A tyrosine stands out among the alanines, histidines and charged residues on one helical surface of the DUF4148 domain-containing protein from Serendipita indica, the target of this 79-residue minibinder. Nothing here is measured in a lab: a prediction model supplies both the structures and the verdict on each mutation.

Target sequence: MRVGFYALLFASAALLASTAPLPNPPMTPAQHYAQAIHHEGLARHHTTVAEDHRQTANLHDNRIKAAKARYNAGLDPNGLTSAQKHQIERDHHLSLAAQAERHAATHNREAAYHRLHSQTPAPGTKRSIDELD

Starting binder: MKNFSPQEREGIEMVLKNADLSDDFKEAVSLAASEIEKGNADSEEFKKYLEKAKKLAEKSGNPVESGIYDEIVELAKRQ

Co-folded model of the target and the binder:
């Protein structure tokens, strides 16, 4: 009964046309620019979050090394247990940094798309934009 | 030479109107942008407005405010 589905879709389309607004117009170059700024701000935020996590992970990495050194020198019999606890914290912060970096990359891709389209002239404008250079 | 493209000028106005931003931040950015448009990106007034916007964005922790601030800095460099 695939033919009946097409007839149903045709009738539904007629009803939607009576109740639905026209599709939104394409985004303007200025709207693209505004979206690019928005996404760039979010990307920068997530980059900062990632950098903070990597800095914290590096502090834990230094503490791993120090705890192992104390154990090896006979100065702390618990040094390997301490190093293991710091390794867990380091790996946790590295995981959070990687997540934030993925969010920043997503926002940077969105921003690049919007930056490109913020430079596109409106349809029907003159083709001599390159002559301004 | 113009300091803003038409798209950049309109887009900044859209961001300031539509984003969830503090009124003080909006004012500081609007004044800084006005100085750029006048060609005064090296003026003491511009530096004052830009520093106010920077501090407000840092205080709020709002990443959109920080992004707008960075864009104003980049536009000022085209002077």
């Amino acid at each position: 009964m695939r033919v009946g589905f097409y007839a149903l879709l045709f009738a539904s389309a007629a009803l939607l046309a009576s109740t639905a607004p026209l599709p939104n117009p394409p985004m303007t170059p200025a709207q693209h620019y505004a979206q690019a700024i928005h996404h760039e701000g979010l990307a920068r935020h997530h980059t900062t979050v990632a950098e903070d996590h990597r800095q914290t992970a590096n502090l834990h990495d230094n503490r791993i090394k120090a705890a192992k050194a104390r154990y090896n020198a006979g100065l702390d019999p618990n040094g390997l247990t301490s190093a293991q606890k710091h390794q867990i914290e380091r790996d946790h912060h590295l995981s959070l940094a990687a997540q934030a970096e993925r969010h920043a990359a997503t926002h940077n891709r969105e921003a690049a798309y919007h930056r490109l389209h913020s430079q596109t002239p409106a349809p029907g404008t003159k083709r001599s934009i390159d002559e301004l250079d | 030479m113009k300091n803003f493209s038409p798209q950049e000028r309109e887009g900044i106005e859209m961001v300031l109107k539509n984003a969830d931003l503090s009124d003080d931040f909006k004012e500081a950015v609007s004044l800084a942008a006005s100085e750029i448009e006048k060609g005064n990106a090296d003026s003491e007034e511009f530096k004052k407005y830009l520093e106010k916007a920077k501090k407000l964005a840092e205080k709020s922790g709002n990443p959109v405010e920080s992004g707008i601030y960075d864009e104003i800095v980049e536009l000022a460099k085209r002077q």

Each step mutates the best design so far, called the template, and is compared with it. All mutations are in the binder. The first template is the starting binder, which the model cannot place on the target with confidence.

## Step 1: G67I+E71Q

G67I+E71Q makes the design less likely to bind, by the model. Both mutations are in the binder's fourth helix, where one adds a branched hydrocarbon and the other removes a negative charge. Neither design docks reliably, so contacts cannot explain the drop. The template is unchanged.

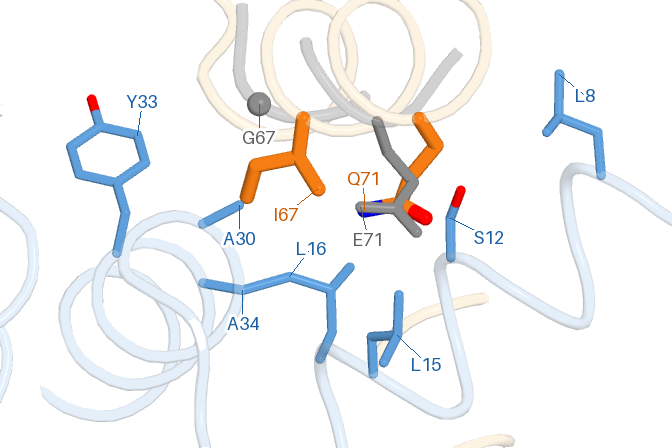
G67I+E71Q with target Leu15, Tyr33 and Ala34; in the close-ups, old side chains are gray, new ones orange and target residues blue. Throughout, dashed lines are the polar contacts of just the one model drawn; the description keeps to bonds found in a majority of the models.

## Step 2: I68E+E71D

The model also rates I68E+E71D less likely to bind, and the pair is dropped. It puts a charge in place of a hydrophobic side chain in the fourth helix and shortens the acid at 71. The placement stays uncertain, leaving the cause unknown.

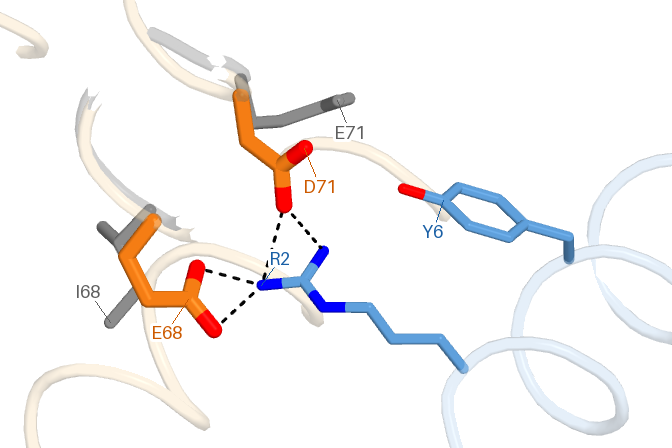
I68E+E71D with target Arg2 and Tyr6.

## Step 3: E71S

E71S alone is predicted to destabilize the complex. A small hydroxyl side chain serves less well than glutamate here, though without a trustworthy pose no contact can be blamed. Binder Glu71 stays.

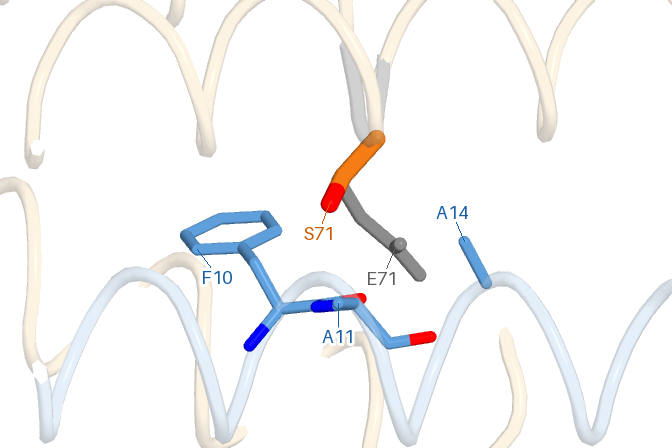
E71S with target Phe10, Ala11 and Ala14.

## Step 4: Q7W+P63H

With Q7W+P63H, binding is less likely by the model. The pair adds a large aromatic ring to the first helix and replaces a rigid proline in the fourth. No dependable interface appears to explain the result, and neither mutation is kept.

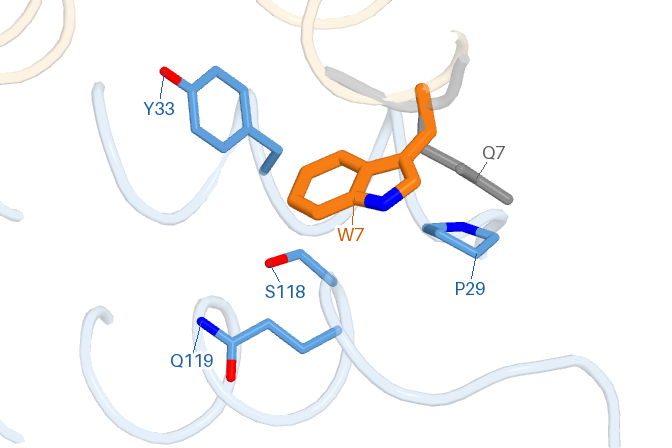
Q7W with target Pro29, Tyr33 and Ser118.

## Step 5: I12A+I68V

I12A+I68V is predicted to destabilize the complex and is set aside. Trimming hydrophobic side chains in the first and fourth helices might loosen the binder's own packing, but that is a guess, since the docking remains unresolved.

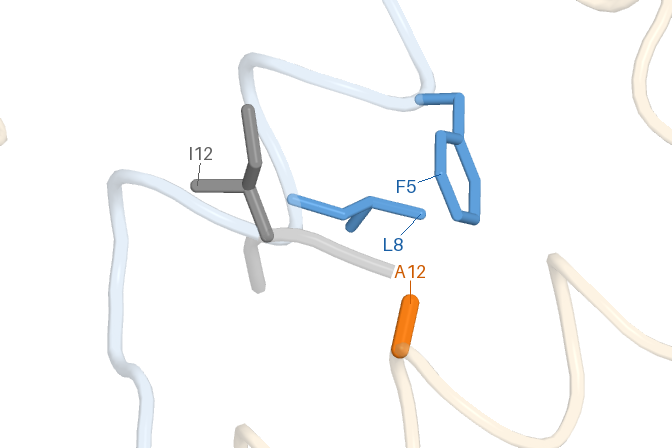
I12A with target Phe5 and Leu8.

## Step 6: Q7K+V64I

Q7K+V64I leaves the modelled likelihood of binding about the same. Neither the positive charge in the first helix nor the extra carbon in the fourth settles the binder onto a site. The starting binder remains the template.

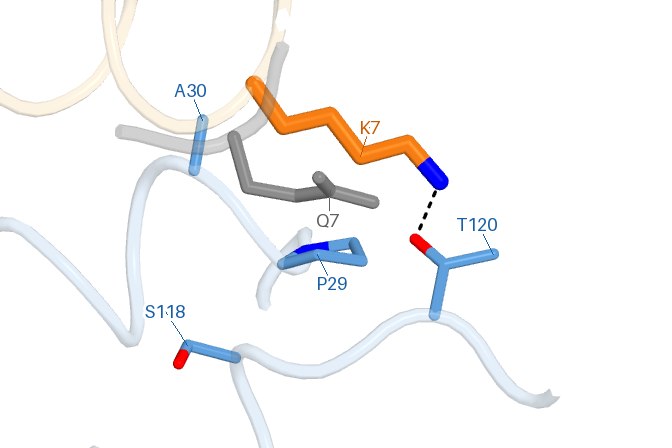
Q7K with target Pro29, Ala30 and Ser118.

## Step 7: V15L

V15L makes the design far more likely to bind, by the model, and a confident pose emerges. Binder Leu15, in the first helix, rests against target Ala34 and Ile37. Leucine reaches farther than valine and suits a helix better, so it plausibly covers this nonpolar patch more fully. This variant becomes the template.

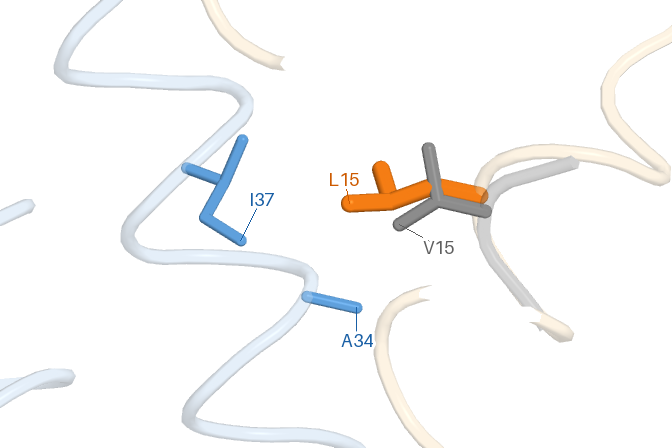
V15L with target Ala34 and Ile37.

## Step 8: E10W+D70E

E10W+D70E is predicted to destabilize the complex greatly. In the template, binder Glu10 lies against target Ala30, while binder Asp70 packs against target Arg44 and forms a salt bridge with it. The variant has no reliable pose. Tryptophan may be too bulky, or the longer acid may misalign the bridge; the pair cannot tell these apart, and both are discarded.

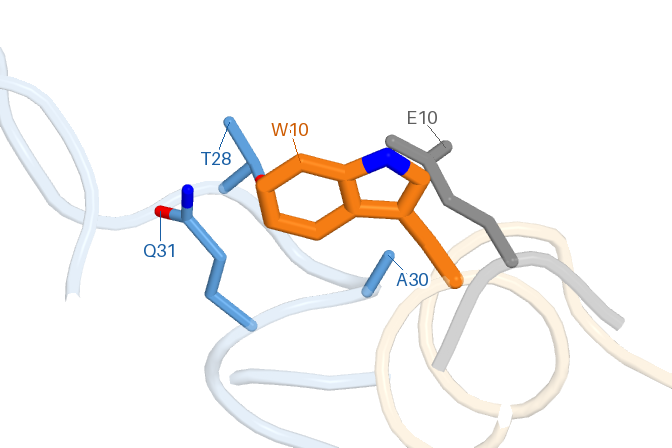
E10W with target Thr28, Ala30 and Gln31.

## Step 9: E8T+E71K

By the model, E8T+E71K is far less likely to bind. Binder Glu8 and Glu71 both lean on target Tyr33 in the template. Glu71 also hydrogen-bonds to that tyrosine, touches target Ile37 and forms a salt bridge with target Arg115, despite the like charge of nearby target Glu40. Lysine would repel the arginine, which may help explain why the pose is lost, although Thr8 could contribute. The template stands.

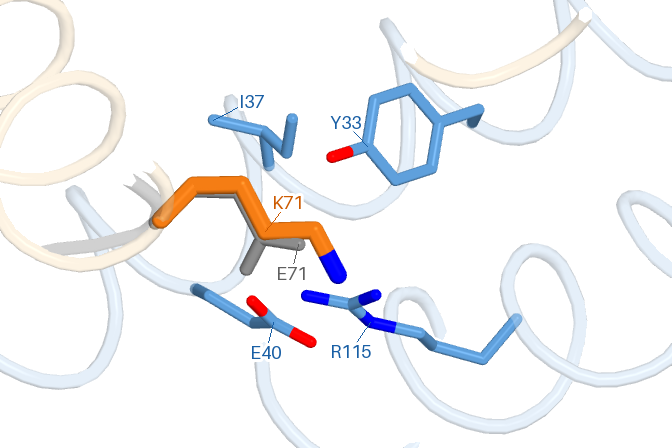
E71K with target Tyr33, Ile37, Glu40 and Arg115.

## Step 10: E8L+V64W

E8L+V64W is predicted to destabilize the complex. Binder Leu8 keeps the contact with target Tyr33. Where binder Val64 only grazes target His38, Trp64 hydrogen-bonds to it and packs against both it and target Ala34. The pose shifts, however: binder Leu15 gains target Tyr33, while binder Pro63 loses target His45. Accommodating the large ring may cost more than its contacts return, though its effect is not isolated. Neither mutation carries forward.

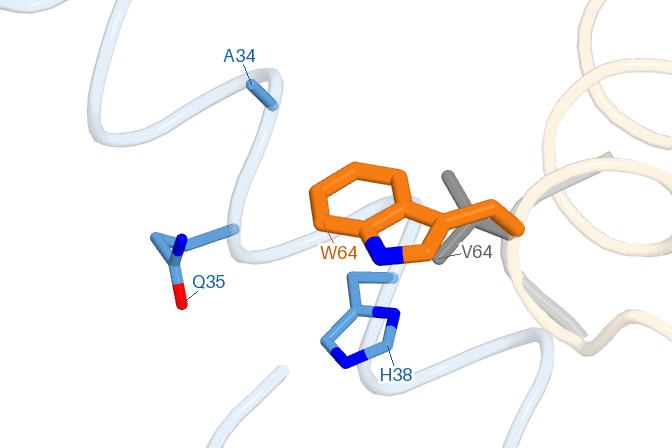
V64W with target Ala34, Gln35 and His38.

## Step 11: E8D

E8D leaves the design far less likely to bind, by the model. Binder Glu8 packs against target Tyr33, whereas aspartate, with the same charge and one less methylene, yields no credible pose. Since leucine retains that contact in step 10, the position probably needs enough hydrocarbon to lay against the ring. Glu8 stays.

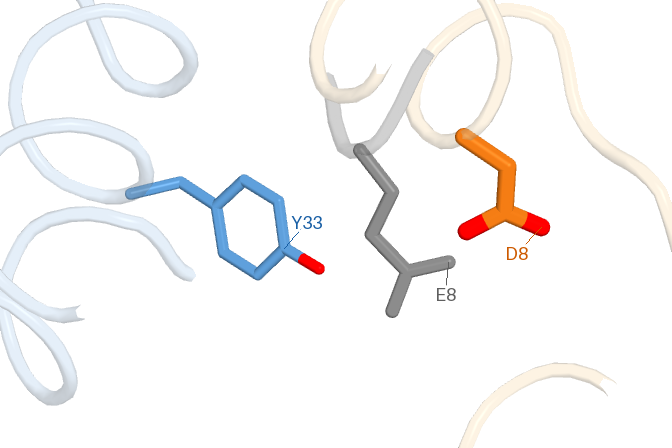
E8D with target Tyr33.

## Step 12: G11A

A large destabilization of the complex is predicted for G11A. Binder Gly11, in the first helix, lightly brushes target Ala30, Tyr33 and Ala34, and adding one methyl group leaves the placement uncertain. The helices likely approach too closely here to admit a side chain, so glycine is retained.

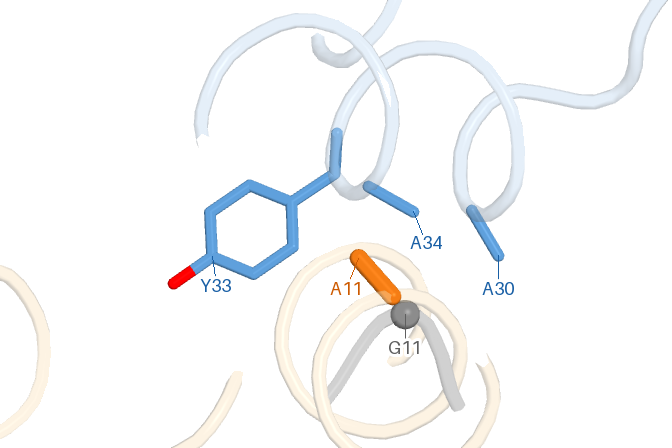
G11A with target Ala30, Tyr33 and Ala34.

## Step 13: I68T+E71R

The model finds I68T+E71R far less likely to bind, and the template holds. Binder Ile68 only skims target Ile37, while binder Glu71 links target Tyr33, Ile37 and Arg115. As with lysine, a positive charge at 71 accompanies loss of the pose, suggesting that any attraction to target Glu40 cannot replace those links. Polar Thr68 may share the blame.

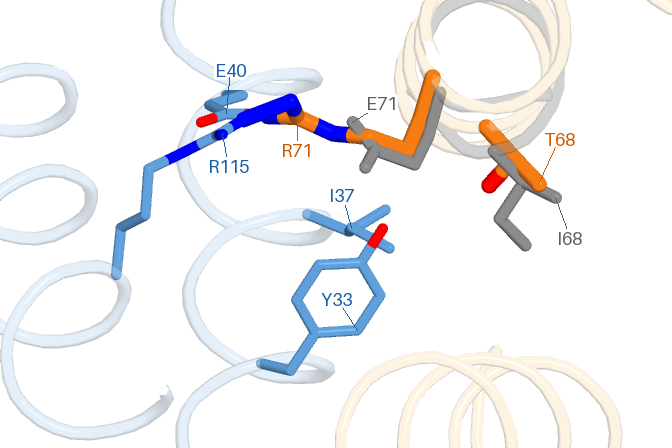
I68T+E71R with target Tyr33, Ile37, Glu40 and Arg115.

## Step 14: K2E+L15V

K2E+L15V is predicted to destabilize the complex and is not adopted. Binder position 2, in a loop, has no persistent target contact with either residue. Binder Val15 still meets target Ala34 but loses Ile37, supporting the idea that leucine's reach matters. The contacts do not explain why this variant holds a pose when the starting binder, also with Val15, does not.

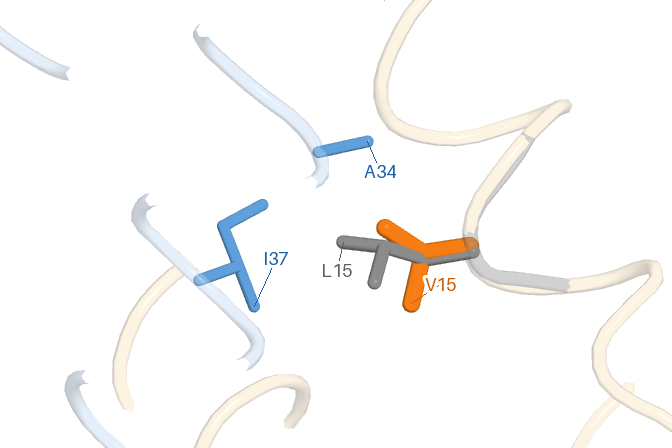
L15V with target Ala34 and Ile37.

## Step 15: A19F+V64T

A19F+V64T is predicted to stabilize the complex. Binder Ala19, in a loop, makes no lasting target contact, but Phe19 packs against target His38. Binder Thr64 turns valine's faint touch into a hydrogen bond with the same histidine. Trp64 also makes such a bond, so threonine's advantage may be doing so at valine's size. Neither mutation can be credited alone, and both enter the template.

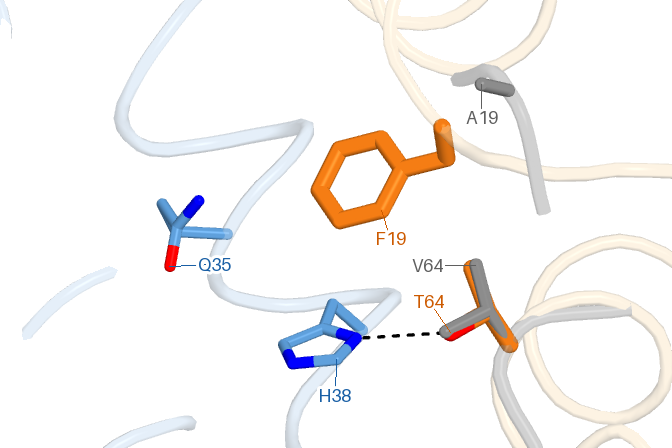
A19F+V64T with target Gln35 and His38.

## Step 16: M14L+L21F

M14L+L21F makes binding more likely, by the model. Binder Leu14, in the first helix, sits against target Ala30 and Gln31 just as methionine does. Loop position 21 stays clear of steady target contact, while binder Thr64 now also packs against target His38. These small differences do not clearly explain the gain, which might come from firmer packing within the binder. Both mutations are kept.

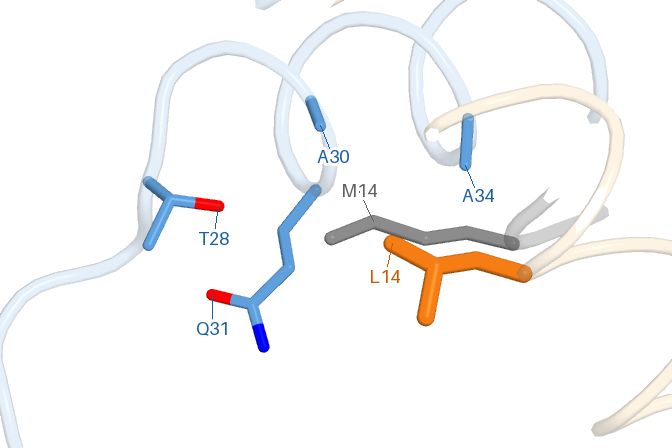
M14L with target Ala30, Gln31 and Ala34.

## What the target asks of a binder

The best design carries M14L+V15L+A19F+L21F+V64T. The model gives it a confident interface and rates it far more likely to bind than the starting binder.

Final binder: MKNFSPQEREGIELLLKNFDFSDDFKEAVSLAASEIEKGNADSEEFKKYLEKAKKLAEKSGNPTESGIYDEIVELAKRQ

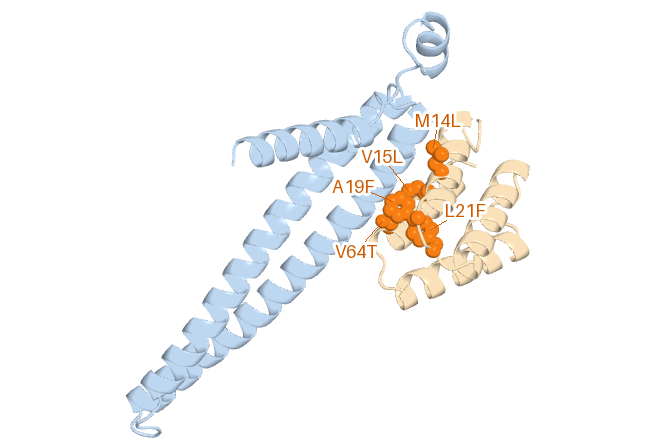
The whole final complex, with the target pale blue, the binder pale orange and side chains that differ from the start as orange spheres.

The predictions favor a close fit between the binder's first helix and the target surface from Pro29 to Ile37. The clearest evidence, from single mutations, is for leucine at binder position 15 against target Ala34 and Ile37, glycine at 11 where room seems scarce, and glutamate rather than aspartate at 8 against target Tyr33. Binder Gln7, Glu10 and Leu14 surround target Ala30, with Gln7 also reaching target Pro29 and Leu14 reaching Gln31.

Along the fourth helix, the model favors keeping binder Glu71 for target Tyr33 and Arg115, binder Asp70 for target Arg44, and binder Pro63 for target Leu42 and His45. Target His38 appears well served by an aromatic ring at binder position 19 and a small hydrogen-bonding side chain at 64. Apart from E71S, the evidence for these positions comes from paired mutations, so it is less certain.

The predictions argue against adding a side chain at binder position 11 or shortening those at 8 and 15. More tentatively, they disfavor a positive charge at 71, tryptophan at 10 or 64, and a longer acid at 70. Extra contacts at one position do not ensure a better predicted complex when the pose shifts with them.